Nanobody edits against a PIN domain-containing protein from Thermococcus

Target sequence: MRENTLLVVNTNVLFSFFGKSTTTRELIFLLSGRLISPKFAIEELYEHKNVIMKKARITPEDFESLISTLREHVMFVEEEFYAEFIPLALEITPDKDDVDFVALSLKINAPLWSNDKRLKEVDEIQVLTTKELLKILGIG

Starting nanobody, numbered sequentially rather than by an antibody scheme: DVQLQASGGGSVQAGGSLRLSCVASQNIDDFKVMGWYRQVPGSQRERVALISDTVTAYAGSVEGRFTISRDNAKNSIYLQMNNLKPEDSAVYYCRAFNGVKYWGQGTQVTVSS

All structures and binding effects described here are computed predictions rather than measurements.

Design 1. What is your call on valine 33 to isoleucine in CDR1: keep, cut or indifferent? Result: Cut; predicted binding worsens sharply. The binder's Val33 rests against Leu88 on a target helix, but with isoleucine the nanobody has no reliable modelled position on the target. Both side chains are branched and nonpolar, so the extra carbon may simply be too much for the space.

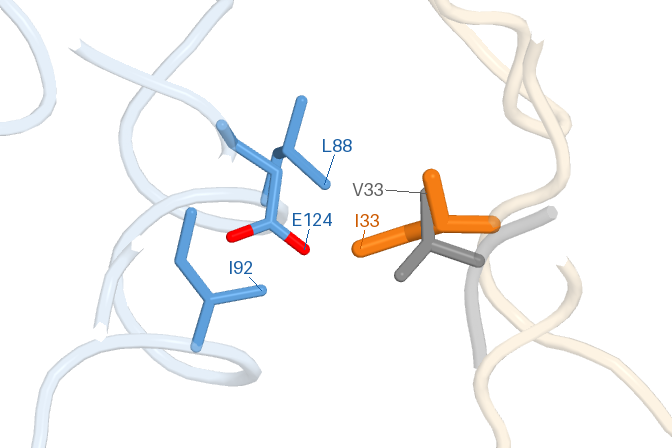
Valine 33 to isoleucine near Leu88, Ile92 and Glu124, with the old side chain gray, the new one orange and the target's residues blue. Dashes in these pictures mark polar contacts in a single prediction; the text goes by what most predictions agree on, which may be fewer bonds.

Design 2. What is the expected binding outcome of alanine 59 to leucine in CDR2? Result: Probably diminished binding, so the starting design stays. Ala59 only grazes the target's loop residue Asn109, and the leucine variant yields no dependable complex. A bulky nonpolar group may fit poorly beside this polar residue, though so faint a contact explains little.

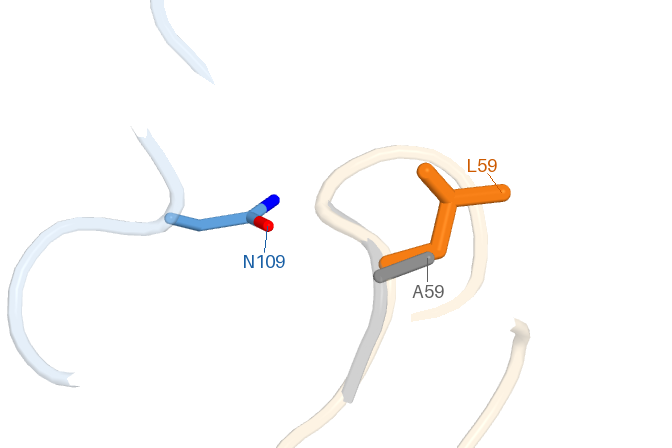
Alanine 59 to leucine beside the target's Asn109.

Design 3. Can you explain what lysine 32 to alanine, in CDR1, does to binding? Result: It enhances predicted binding, making this the best design so far. Lys32 lies against the target's Glu91 without forming a salt bridge, and alanine keeps that contact. Elsewhere, the binder's Val33 gains contact with the target's Glu124, and Arg95 packs against the target's Asp123. The hydrogen bond from framework residue Tyr37 shifts to the backbone of Asp123. Trimming a long, flexible side chain may let the surfaces settle together.

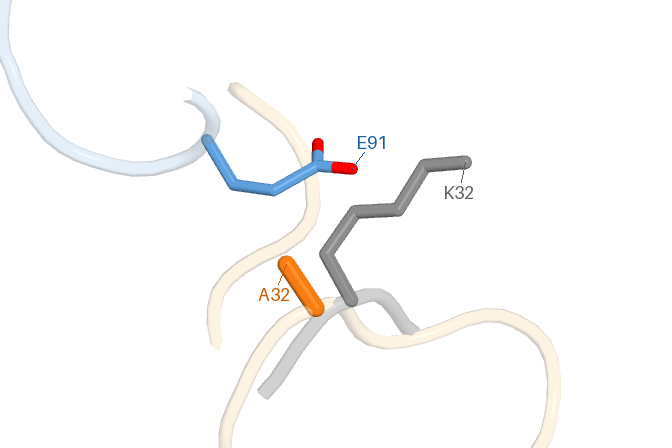
Lysine 32 to alanine beside the target's Glu91.

Design 4. Would you keep, cut or be indifferent to valine 55 to isoleucine in CDR2? Result: Cut; modelled binding worsens. In the best design so far, Val55 sits against the target's helical Glu84 and Phe85. Isoleucine holds on to Phe85 but trades Glu84 for Leu88. That looks like a good nonpolar match, so the decline suggests that exact shape matters more here than added hydrophobic surface.

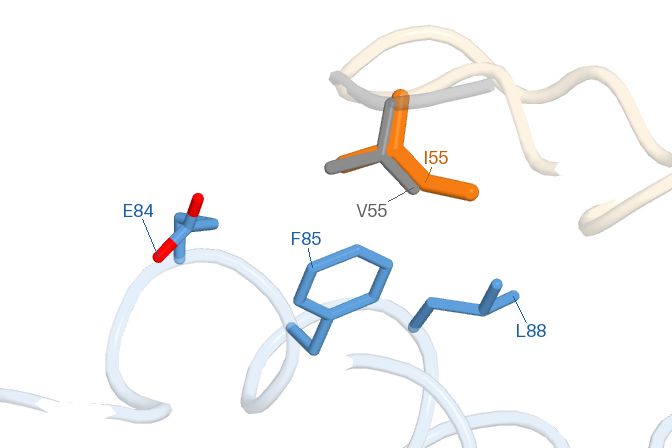
Valine 55 to isoleucine near the target's Glu84, Phe85 and Leu88.

Design 5. What binding outcome do you expect from valine 55 to proline? Result: Probably diminished binding, and Val55 stays. Proline touches the target's Phe85 but loses Glu84, while the binder's framework residue Arg47 stops packing against the target's Glu124. The ring restricts the backbone and may reshape CDR2. Isoleucine also gives up Glu84, which suggests that valine fits this stretch of helix better than either.

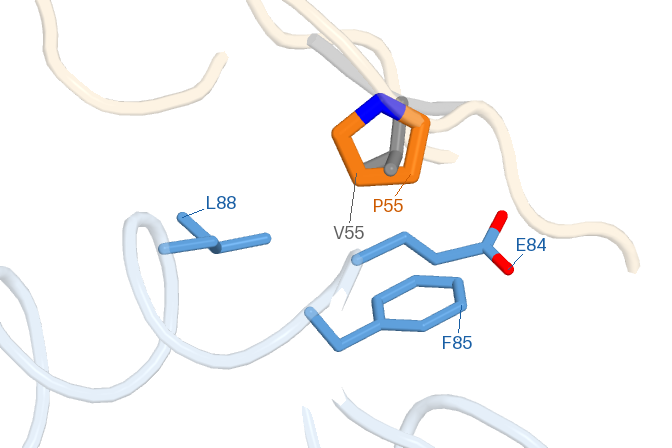
Valine 55 to proline near the target's Glu84, Phe85 and Leu88.

Design 6. What do leucine 50 to isoleucine and valine 55 to threonine in CDR2, with arginine 95 to isoleucine in CDR3, do to binding? Result: They severely impair predicted binding and are dropped. Beforehand, Leu50 touches the target's Glu124, Val55 touches Glu84 and Phe85, and Arg95 forms salt bridges with Asp123 and Glu124. Afterwards, no convincing arrangement emerges. Losing the positive charge beside that acidic loop is a plausible cause, but the edits cannot be judged separately.

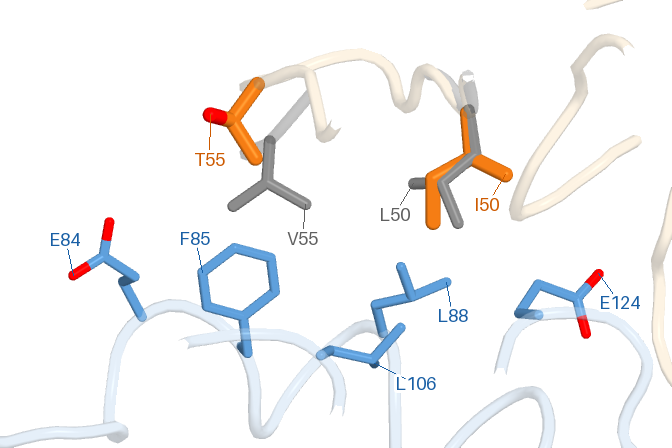
Valine 55 to threonine and leucine 50 to isoleucine, laid onto the earlier design's pose near the target's Glu84, Phe85, Leu88, Leu106 and Glu124.

Design 7. What is your call on phenylalanine 97 to leucine in CDR3: keep, cut or indifferent? Result: Cut; predicted binding falls steeply. Phe97 leans on the target's helical Ile92, whereas the leucine variant cannot be placed on the target with confidence. The smaller side chain may weaken that contact while offering nothing to the acidic residues nearby.

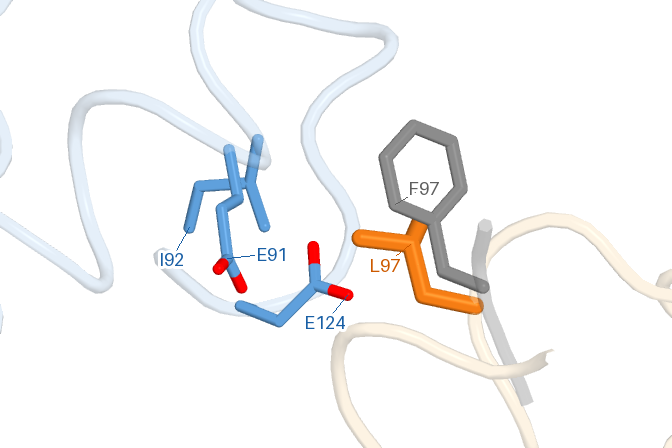
Phenylalanine 97 to leucine near the target's Glu91, Ile92 and Glu124.

Design 8. What is the expected binding outcome of alanine 32 to valine and valine 33 to isoleucine in CDR1, plus serine 52 to aspartate in CDR2? Result: Probably greatly diminished binding, so none is retained. Ala32 contacts the target's Glu91, Val33 contacts Leu88 and Glu124, and Ser52 just brushes Leu88. With the edits, the complex becomes uncertain. Ile33 alone is heavily penalized in design 1, so it may suffice here too, and the effects of the other edits remain unknown.

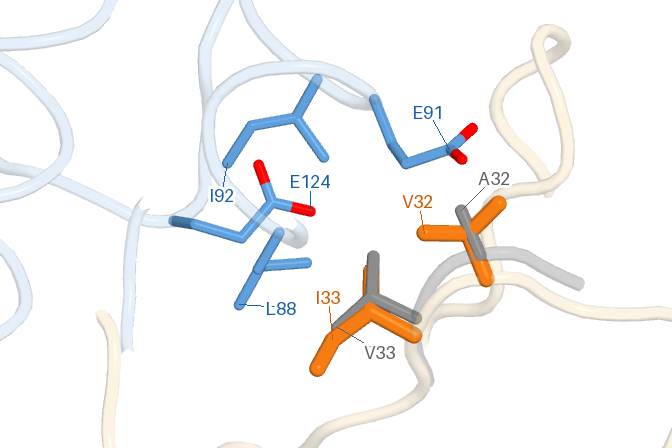
Valine 33 to isoleucine and alanine 32 to valine near the target's Leu88, Glu91, Ile92 and Glu124.

Design 9. Can you explain what valine 33 to isoleucine does on its own, now that position 32 is alanine? Result: It strongly impairs predicted binding, and valine stays. Val33 here touches both Leu88 and Glu124 of the target, and isoleucine again leaves no trustworthy pose. The penalty appears with either lysine or alanine next door, which points to a size or shape limit at position 33 itself.

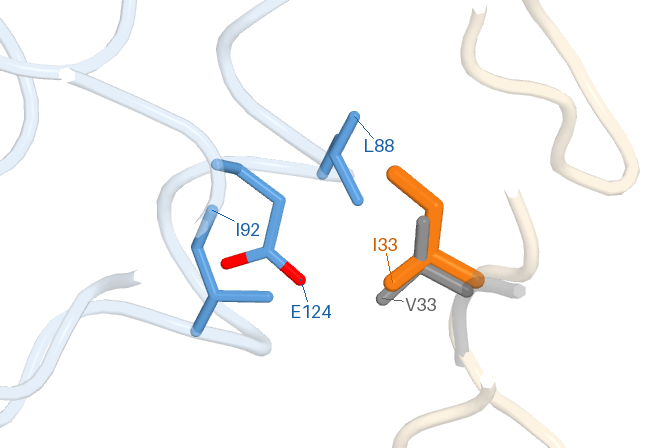
Valine 33 to isoleucine in the Ala32 design, near the target's Leu88, Ile92 and Glu124.

Design 10. Would you keep, cut or be indifferent to arginine 95 to asparagine? Result: Cut; computed binding worsens. Arg95 makes salt bridges with the target's Asp123 and Glu124, while the shorter, neutral asparagine hardly reaches Glu124. The binder's Lys101 gains packing against Asp123, but Tyr37 loses its hydrogen bond to that residue's backbone. Polarity alone seems insufficient, as this acidic loop appears to favor reach and positive charge.

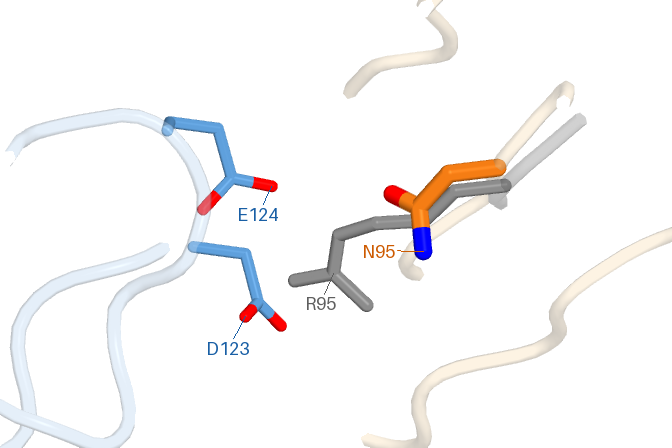
Arginine 95 to asparagine beside the target's Asp123 and Glu124.

Design 11. What binding outcome do you expect from lysine 101 to aspartate in CDR3? Result: Probably much diminished binding, so lysine remains. Lys101 forms a salt bridge with the target's Asp123, lies along Glu121 and hydrogen-bonds to its backbone. The aspartate variant has no credible docked position. Aspartate cannot supply that salt bridge or donate that hydrogen bond, and it is likely repelled by both acidic residues.

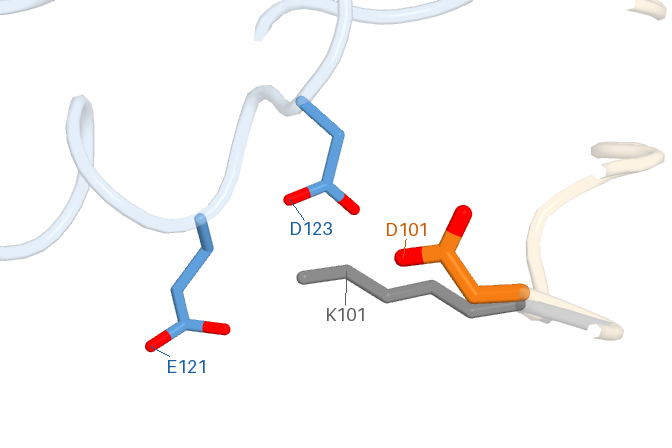
Lysine 101 to aspartate, laid onto the earlier design's pose beside the target's Glu121 and Asp123.

Design 12. What do leucine 50 to valine, arginine 95 to proline and phenylalanine 97 to tryptophan together do to binding? Result: They greatly impair predicted binding and are set aside. The original residues meet the target's Glu124 through Leu50, Asp123 and Glu124 through Arg95, and Ile92 through Phe97. The variant gives no reliable complex. Proline removes a charge that design 10 suggests is useful and may distort CDR3, but the other edits could contribute too.

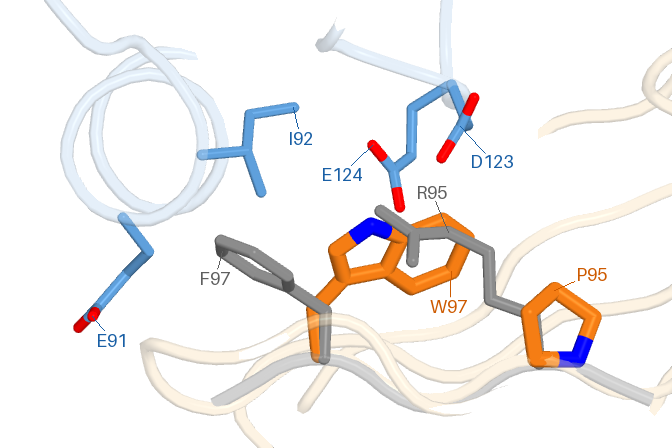
Phenylalanine 97 to tryptophan and arginine 95 to proline, laid onto the earlier design's pose near the target's Glu91, Ile92, Asp123 and Glu124.

Design 13. What is your call on serine 52 to glutamate: keep, cut or indifferent? Result: Cut; predicted binding worsens sharply. Ser52 makes only glancing contact with the target's Leu88, yet glutamate leaves the nanobody's placement in doubt. A larger, negative side chain probably suits neither the nonpolar leucine nor the acidic surface around it. The aspartate in design 8 is consistent with this reading, though it is not tested alone.

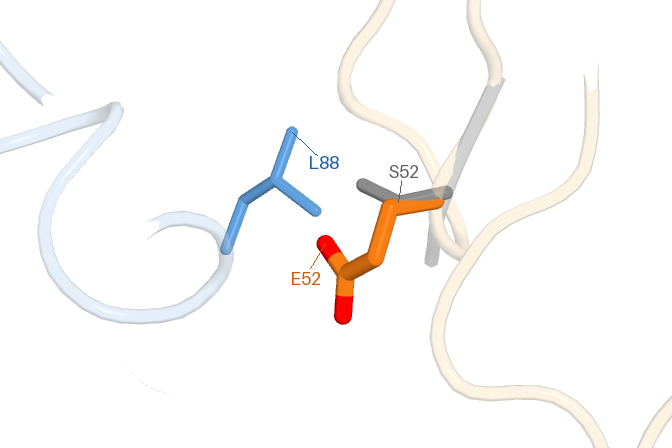
Serine 52 to glutamate beside the target's Leu88.

Design 14. What is the expected binding outcome of alanine 32 to lysine, with aspartate 53 to lysine and alanine 57 to leucine in CDR2? Result: Probably greatly diminished binding, and the best design so far is unchanged. Ala32 touches the target's Glu91, Asp53 has no lasting target contact, and Ala57 skims Phe85. No dependable pose remains after the edits. Restoring Lys32 undoes the edit from design 3, but the starting design does dock with that lysine. The contacts do not explain so large a drop.

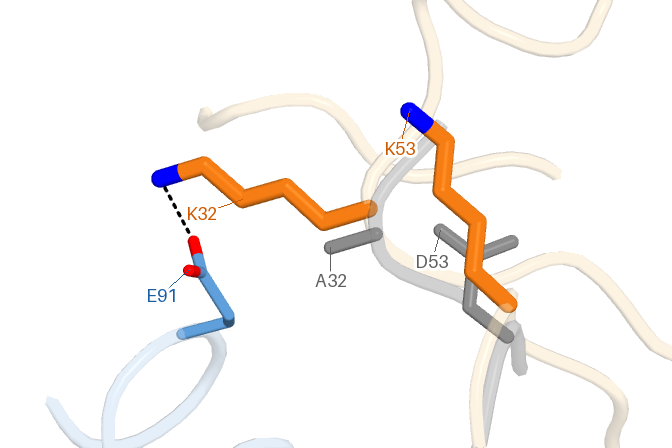
Alanine 32 to lysine and aspartate 53 to lysine near the target's Glu91.

Design 15. Can you explain what phenylalanine 97 to lysine does to binding? Result: It enhances predicted binding and joins Ala32 in the best design so far. Position 97 gives up the target's Ile92 and instead lies against Glu124, forming a salt bridge. The binder's Tyr37 regains a hydrogen bond to Asp123, while Val33 loses contact with Glu124, and Arg95 and Trp103 stop packing against Asp123. The new charge pairing seems to outweigh those losses. Unlike leucine in design 7, lysine offers a different interaction in place of the aromatic contact.

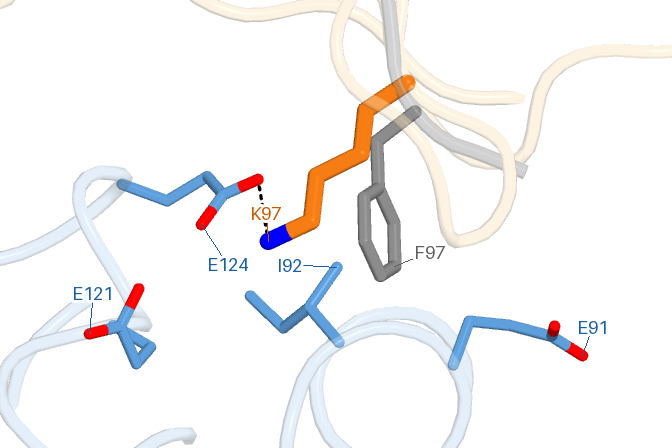
Phenylalanine 97 to lysine near the target's Glu91, Ile92, Glu121 and Glu124.

Design 16. Would you keep, cut or be indifferent to leucine 50 to glycine, aspartate 53 to arginine and alanine 57 to isoleucine together? Result: Keep; predicted binding improves, and all three carry forward. Gly50 gives up leucine's contact with the target's Glu124. Arg53 forms a salt bridge with Glu91, where aspartate had no steady partner. Ile57 goes beyond alanine's light touch on Phe85 to pack against Phe85, Leu106 and Glu124, perhaps using room vacated by Leu50.

Elsewhere, the binder's Lys97 adds a salt bridge to Asp123. Val33 loses Leu88, and the hydrogen bonds from Arg47 to Asn109 and from Lys101 to the Glu121 backbone disappear. No single edit can take the credit. Design 14 has similar chemistry at positions 53 and 57 yet fares badly, so exact side chains or their neighbors probably matter.

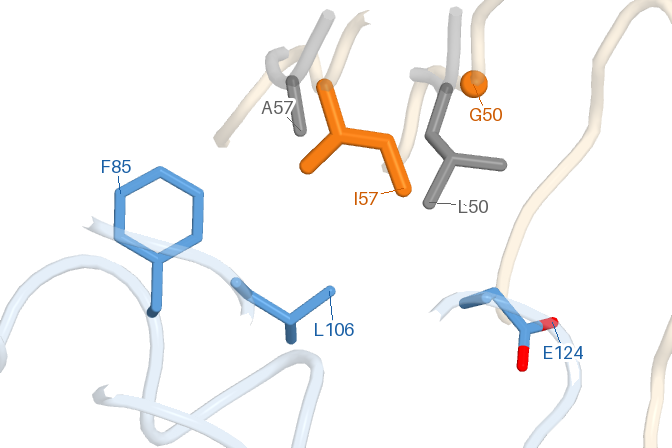
Alanine 57 to isoleucine and leucine 50 to glycine near the target's Phe85, Leu106 and Glu124.

Design 16 is the best overall, differing from the start by Ala32, Gly50, Arg53, Ile57 and Lys97. Its predicted binding is far better than the starting nanobody's, although confidence in the modelled interface is moderate.

Final sequence: DVQLQASGGGSVQAGGSLRLSCVASQNIDDFAVMGWYRQVPGSQRERVAGISRTVTIYAGSVEGRFTISRDNAKNSIYLQMNNLKPEDSAVYYCRAKNGVKYWGQGTQVTVSS

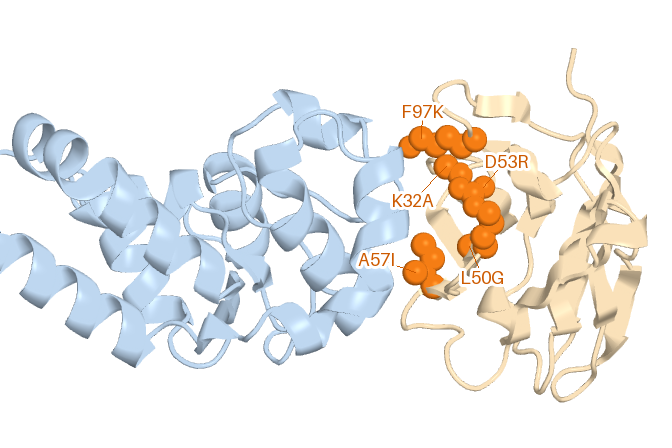
The whole final complex, with the target pale blue, the binder pale orange and the side chains that differ from the start as orange spheres.

For this target, the predictions favor long, positive side chains facing the acidic loop. The binder's Arg95 and Lys97 pair with the target's Asp123 and Glu124, and Lys101 pairs with Asp123. Single edits support each of these choices. The binder's Arg53 extends the pattern to the target's Glu91, though its support comes only from a combined edit.

Against the target's helices, the predictions favor closely fitted side chains. The binder's Val55 covers Glu84, Phe85 and Leu88, while Ile57, introduced alongside Gly50, reaches Phe85 and Leu106. Small residues suit position 32 beside the target's Glu91 and position 52 beside Leu88. Hydrogen bonds from the binder's Arg47 to the Glu124 backbone and from the backbone of Tyr58 to Asn109 complete the modelled interface.

The predictions disfavor negative charge at binder positions 52 and 101, loss of the charge at 95, and a return to lysine at 32, where alanine does better. They also disfavor isoleucine at 33, isoleucine or proline at 55, and leucine at 59 or 97, so even a conservative swap needs checking against this surface.